# Tuning an antibody against a RelE/ParE family toxin

The target is a type II toxin-antitoxin system RelE/ParE family toxin from Acidobacteriota.

Target sequence: MRDHRVEPTDKALVDAGEAYFWINEQSEGIALRWYEGLLKAFRSLEKNPLRCPLAPESAFFEEEIRQLIYGKYRILFTVEGETVFVLRVRHGAQDYLKLEENDTTEE

Starting antibody Fv, with its heavy (H:) and light (L:) chains each numbered sequentially: VH: EVQLVESGGGLVQPGGSLRLSCAASGFTVSNYVLHWVRQAPGKGLEWVAYITPSKGATSYADSVKGRFTISADTSKNTAYLQMNSLRAEDTAVYYCARSPLLTARELLNDFDNAFDYWGQGTLVTVSS VL: DIQMTQSPSSLSASVGDRVTITCRASQSIDYDLAWYQQKPGKAPKLLIYSANRLQSGVPSRFSGSRSGTDFTLTISSLQPEDFATYYCQQLFDLPFTFGQGTKVEIK

A model of the two together, with the target as the first chain:
Amino acid sequence: MRDHRVEPTDKALVDAGEAYFWINEQSEGIALRWYEGLLKAFRSLEKNPLRCPLAPESAFFEEEIRQLIYGKYRILFTVEGETVFVLRVRHGAQDYLKLEENDTTEE
Amino acid sequence: EVQLVESGGGLVQPGGSLRLSCAASGFTVSNYVLHWVRQAPGKGLEWVAYITPSKGATSYADSVKGRFTISADTSKNTAYLQMNSLRAEDTAVYYCARSPLLTARELLNDFDNAFDYWGQGTLVTVSS
Amino acid sequence: DIQMTQSPSSLSASVGDRVTITCRASQSIDYDLAWYQQKPGKAPKLLIYSANRLQSGVPSRFSGSRSGTDFTLTISSLQPEDFATYYCQQLFDLPFTFGQGTKVEIK
Repeated sequence: MRDHRVEPTDKALVDAGEAYFWINEQSEGIALRWYEGLLKAFRSLEKNPLRCPLAPESAFFEEEIRQLIYGKYRILFTVEGETVFVLRVRHGAQDYLKLEENDTTEE
Repeated sequence: EVQLVESGGGLVQPGGSLRLSCAASGFTVSNYVLHWVRQAPGKGLEWVAYITPSKGATSYADSVKGRFTISADTSKNTAYLQMNSLRAEDTAVYYCARSPLLTARELLNDFDNAFDYWGQGTLVTVSS
Repeated sequence: DIQMTQSPSSLSASVGDRVTITCRASQSIDYDLAWYQQKPGKAPKLLIYSANRLQSGVPSRFSGSRSGTDFTLTISSLQPEDFATYYCQQLFDLPFTFGQGTKVEIK
């Protein structure tokens, strides 16, 4: 049962396109399959998007910024009412912010 | 006019404690991220800690973790740095600085982050 | 931790000279870099944010640029008030490390 509408922003789609073209320079078959999987990952946020943990960046934003890991990429999103806004698709993960000694209690 | 005013610096013996204050005016601390940055005499700048008061989020540099505690009192529009178990290498001018608390929409325009306003600093000297 | 290596450590220049200071990050930090000016006995002052954006009130002779992990602060025509120490700072990941500084002195 779908709980939310998922709306990728223009910036998220640009991010996805740039990643696609970079991967496509390596192999055309891999890039297309990667992109199809990314879109399925976006759609997975229609159900229980709050299952995804807060992104490290969330500490510096007014909103709760959540992340969904997709391969080597992080899908950054917010939930506003019944809508999930996909904000960015960023490569890499762990060096953006360190969280192992964060005093903030998660959730 | 945005202002940050540090206070509470002074001379303290090794192993002692000191509490710094950063009084903010011209903005509300709960709408920003506050940082402490220190500079040992004749040396460069070292980031120490941050607090996001509206979220209760904090983090510390490894050099001070477990000894220093950053906090804020939004009713007094003031951030604090409690410094315990002080060492000679903690001798520095301590600056309070702010950075923006961003909105999710600003992720769409790249991160416009920086420490845009700084206080004048308060000197902490740790010496026998 | 992300290391920020500034060069040179100091330089001597005359009024009117073009001055270039570089800062190299030990890993990719995207455009998350700021430049500060500090005069003796004073707090640092923000000059450049997001690698290449000029802070309000800062003279246009200051500019910043990025090439991969190499960042450059340029003063197109050095003025008497520009003799100071300059620092870069990465804001990509905690801890938000600074370069060691570059002192610009009168020749």

Every structure and binding effect here is a prediction model's best guess, presumably reasonable but never measured.

## Step 1: H:K55R/H:L107I/L:F96S

Our model estimates that H:K55R/H:L107I/L:F96S sharply diminishes binding. In the starting design, H:K55 hydrogen-bonds to the target backbone at S58, F61 and E63, H:L107 rests against the target's F61, L87 and R88, and L:F96 touches its F60. The variant cannot be placed reliably, so we cannot tell which substitution does the damage. The starting design remains the incumbent.

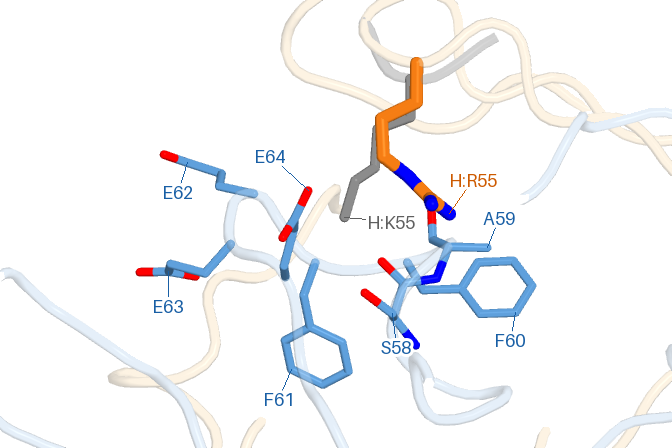
H:K55R is overlaid on the earlier pose near target residues S58 to E64, with the old side chain gray, the new one orange and the target blue. Only one of the repeated predictions is pictured each time, with dashes for its possible hydrogen bonds; the text goes by what most predictions agree on, which may be fewer bonds.

## Step 2: H:D110N/L:F96S

Predicted engagement of the target by the H:D110N/L:F96S variant persists essentially unchanged. Neutral asparagine gives up the salt bridge to target K11, and the small serine loses touch with target F60. The pose shifts and L:L94 meets F60 instead, which may compensate. The incumbent stays.

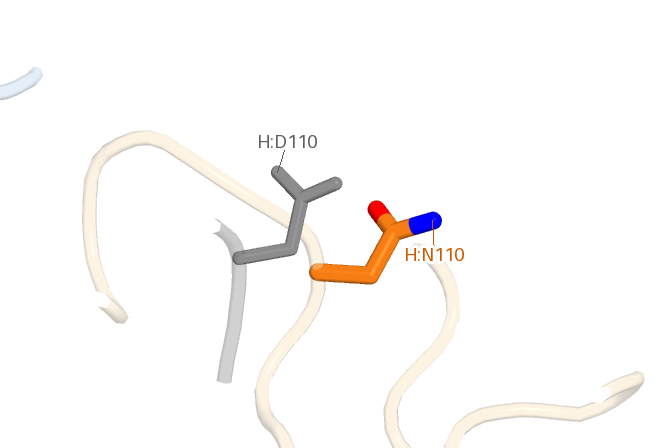
H:D110N is shown with the old binder laid onto the new pose and no target residue close enough to draw.

## Step 3: L:D32G/L:D93E

For L:D32G/L:D93E, the model's call is no real difference. Position L:32 has no stable target contact before or after, while the longer glutamate at L:93 loses the contact with target Y96. That contact seems to contribute little, and neither substitution is kept.

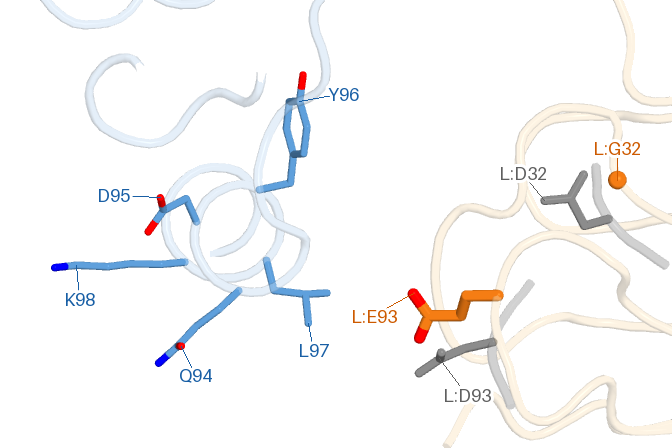
L:D32G/L:D93E is shown with target residues Q94 to K98.

## Step 4: H:L108A/L:D30E

Our model estimates that H:L108A/L:D30E boosts binding. Alanine still touches target T9 and L87, with less bulk than leucine. The pose shifts, L:E30 forms a new salt bridge with target R88, and L:L94 settles against target F60. Either the smaller side chain or the new charge pair could explain the gain. This variant becomes the incumbent.

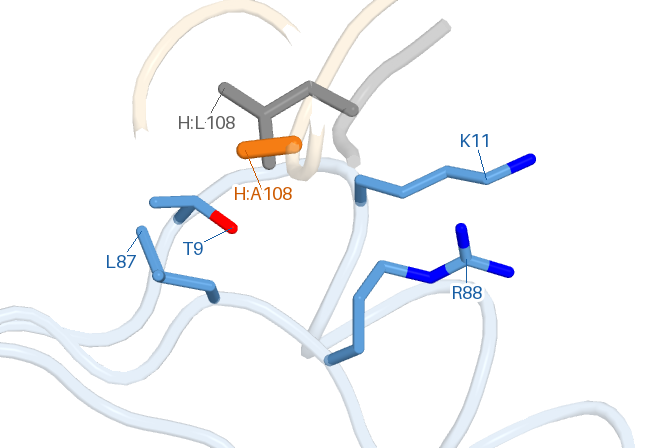
H:L108A is shown with target T9, K11, L87 and R88.

## Step 5: H:L102P

Predicted engagement by the H:L102P variant wanes dramatically. The leucine's backbone hydrogen-bonds to the target backbone at F60 and E62. Proline keeps the E62 bond and the contact with target F61, but the F60 bond disappears, probably because proline has no amide hydrogen to donate.

H:Y50 also loses target A59, and new contacts from H:A104 to target I65 and T78 evidently cannot make up the difference. The incumbent stays.

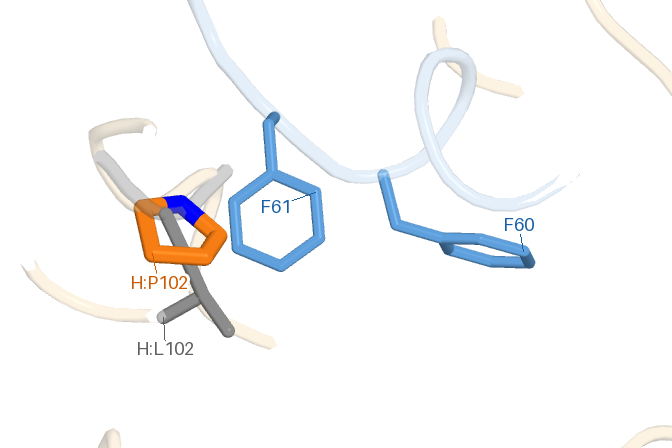
H:L102P is shown beside target F60 and F61.

## Step 6: H:S99A/H:A108L/L:L94T

For H:S99A/H:A108L/L:L94T, the computed verdict is worse. The restored leucine touches target T9 and L87 just as alanine does, threonine at L:94 only grazes target F60, and H:99 has no stable contact in either form. The pose shifts, bringing H:F111 against target F61. Extra bulk at H:108 or thinner hydrophobic cover on F60 could be responsible, and all three substitutions are dropped.

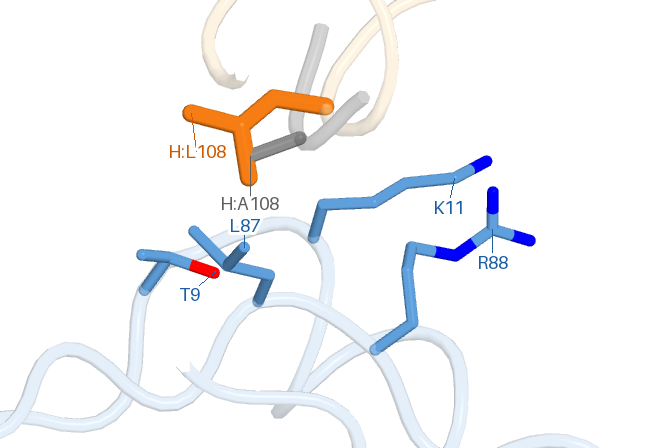
H:A108L is shown among target T9, K11, L87 and R88.

## Step 7: H:Y50T/H:L102E

Our model estimates that H:Y50T/H:L102E greatly diminishes binding. The tyrosine lies against target A59 and F60, whereas threonine hardly reaches F60. Glutamate at H:102 preserves both backbone hydrogen bonds but puts a charge beside the nonpolar ring of target F61. H:A108 also loses target L87. Either substitution plausibly weakens the hydrophobic contact, and the incumbent holds.

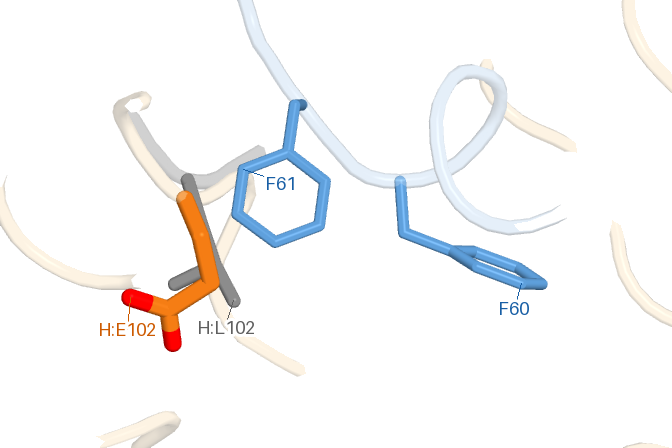
H:L102E is shown next to target F60 and F61.

## Step 8: H:V33D

Modelled engagement by the H:V33D variant falls steeply. Valine sits against target F60, but aspartate finds no stable partner, and the antibody adopts a different pose. Burying a carboxylate against a phenyl ring costs hydration and offers little in return, which likely explains the loss. The incumbent keeps its valine.

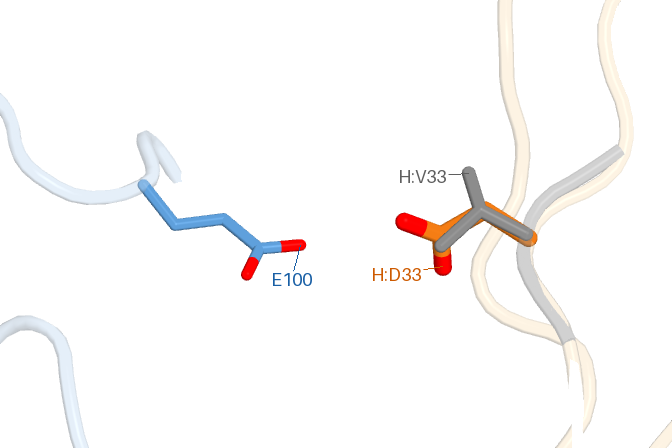
H:V33D is shown near target E100, with the old binder laid onto the new pose.

## Step 9: L:E30D

For L:E30D, the model calls it about even. The pose shifts, and the shorter aspartate still forms the salt bridge with target R88. Since this undoes half of step 4 at no clear cost, H:L108A is the likelier source of that gain. The incumbent retains L:E30.

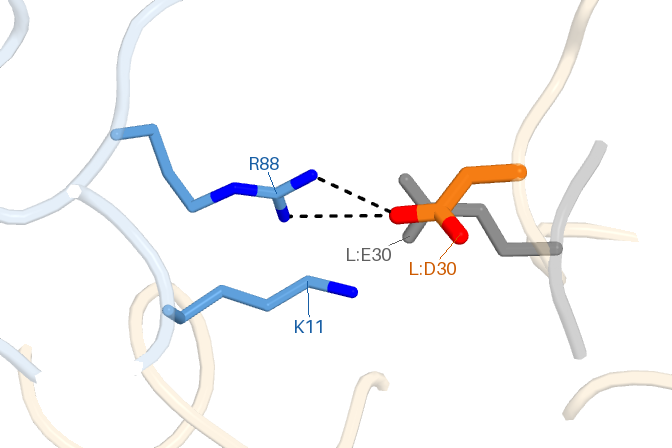
L:E30D is shown with target K11 and R88.

## Step 10: H:L34M/H:A108L/L:L94T

Our model estimates that H:L34M/H:A108L/L:L94T diminishes binding. Position H:34 stays off the target, leucine at H:108 keeps target T9 and L87, and L:T94 loses target F60. H:F111 again meets target F61 in a shifted pose. The echo of step 6 points to the two shared substitutions without separating them. The incumbent stays.

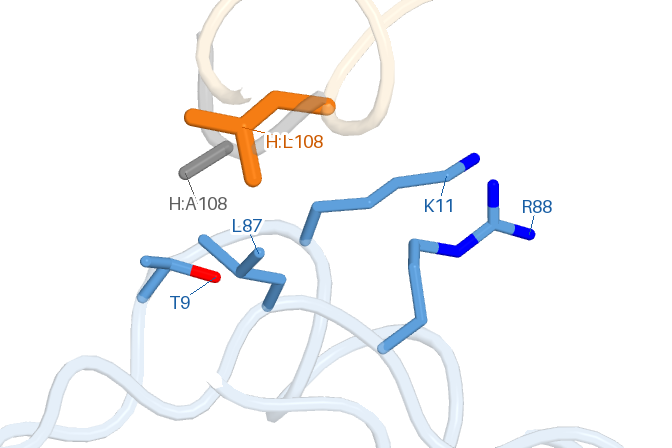
H:A108L is shown alongside target T9, K11, L87 and R88.

## Step 11: H:D112S

Predicted engagement by the H:D112S variant intensifies. Neither aspartate nor serine has a lasting target contact here. Elsewhere, H:A57 loses target A59 and H:L101 loses target E62, so the contacts do not explain the improvement. H:D112S joins the incumbent.

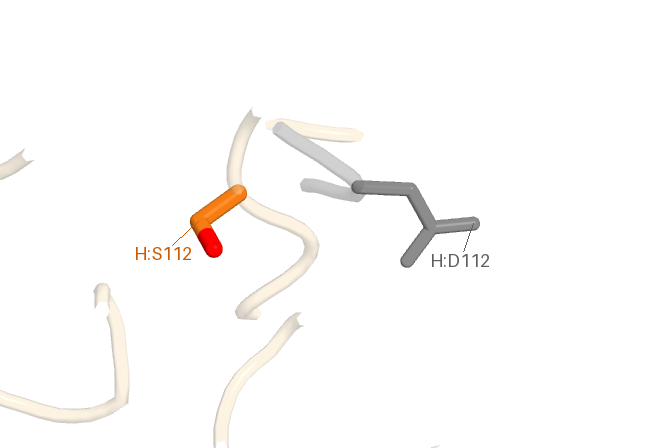
H:D112S is shown with the old binder laid onto the new pose and no target residue within drawing range.

## Step 12: H:P53I/H:S99M

For H:P53I/H:S99M, the computed call is no appreciable difference. The long, nonpolar methionine reaches target F60, which serine does not, while H:53 remains out of contact. H:K55 adds a hydrogen bond to the backbone of target E62. These extra contacts bring no net predicted benefit, so the incumbent stands.

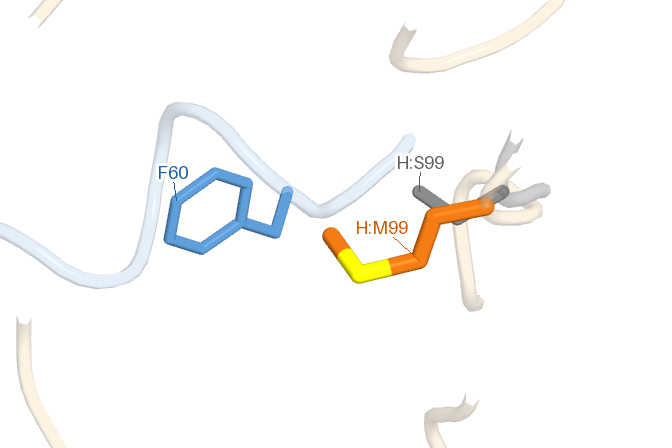
H:S99M is shown with target F60.

## Step 13: H:L102F/H:R105K

Our model estimates that H:L102F/H:R105K leaves binding about the same. Phenylalanine preserves both backbone bonds and the contact with target F61, while H:105 has no stable partner either way.

The shifted pose brings H:A57, H:L101 and H:F111 against target A59, E62 and F61, respectively. It also breaks the salt bridges from H:D110, L:E30 and L:D32 to target K11, R88 and R90. The gains and losses may cancel, and neither substitution is kept.

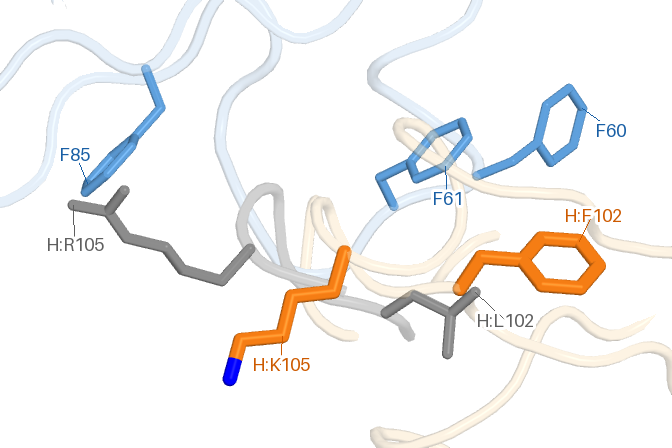
H:L102F/H:R105K is shown with target F60, F61 and F85.

## Step 14: H:L34M/H:P100R/H:F111I

Modelled engagement by the H:L34M/H:P100R/H:F111I variant strengthens. Arginine at H:100 only brushes target F60, as proline does, and the other two positions have no stable target contact before or after. Replacing a rigid proline might let the CDR-H3 loop settle differently, but the contacts offer no explanation and no single substitution can take the credit. All three enter the incumbent.

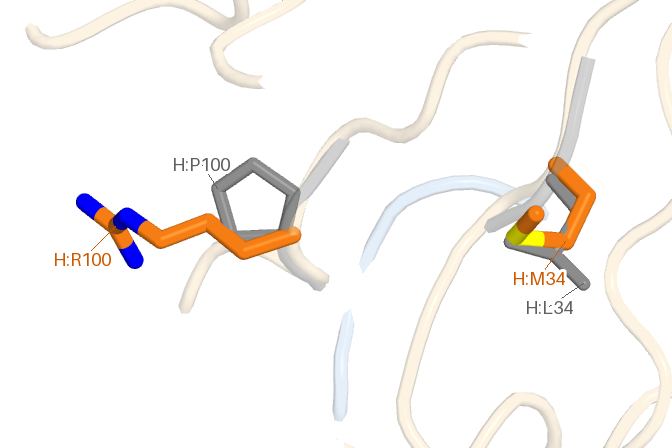
H:L34M and H:P100R are shown with no target residue near enough to draw.

## The resulting design

The step 14 variant is the overall best, with a confidently modelled interface and far better predicted binding than the start. It carries H:L34M/H:P100R/H:L108A/H:F111I/H:D112S/L:D30E.

Final sequence: VH: EVQLVESGGGLVQPGGSLRLSCAASGFTVSNYVMHWVRQAPGKGLEWVAYITPSKGATSYADSVKGRFTISADTSKNTAYLQMNSLRAEDTAVYYCARSRLLTARELANDISNAFDYWGQGTLVTVSS VL: DIQMTQSPSSLSASVGDRVTITCRASQSIEYDLAWYQQKPGKAPKLLIYSANRLQSGVPSRFSGSRSGTDFTLTISSLQPEDFATYYCQQLFDLPFTFGQGTKVEIK

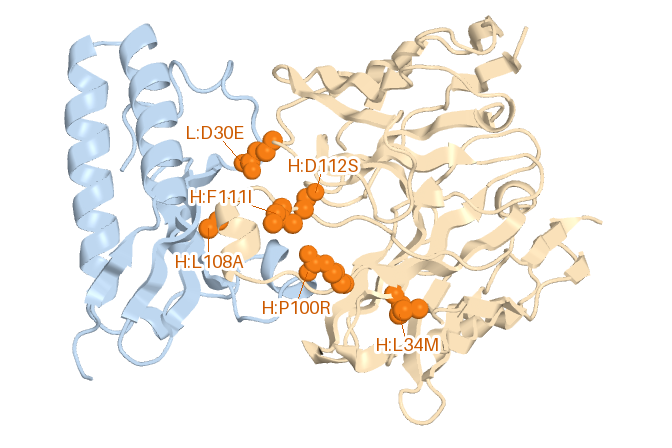
The whole final complex is shown with the target pale blue, the binder pale orange and the side chains that differ from the start as orange spheres.

## What this target wants

The predictions favor nonpolar and aromatic cover over target F60 and F61, supplied by H:V33, H:Y50, H:L101, H:L102, H:L107 and L:F96. They also favor hydrogen bonds to the target backbone from S58 to E63, made by the side chains of H:T52 and H:K55 and the backbone of H:102, where leucine or phenylalanine fits.

Beside target T9, a small residue appears preferable at H:108. Acidic side chains at H:110, L:30 and L:32 complement target K11, R88 and R90, although those salt bridges seem exchangeable for other contacts. Positions without direct contact also deserve attention, as serine at H:112 shows.

The predictions argue against aspartate at H:33 and proline at H:102. They also disfavor shrinking H:Y50 while charging H:102, and enlarging H:108 while making L:94 polar, though the evidence covers only those combinations.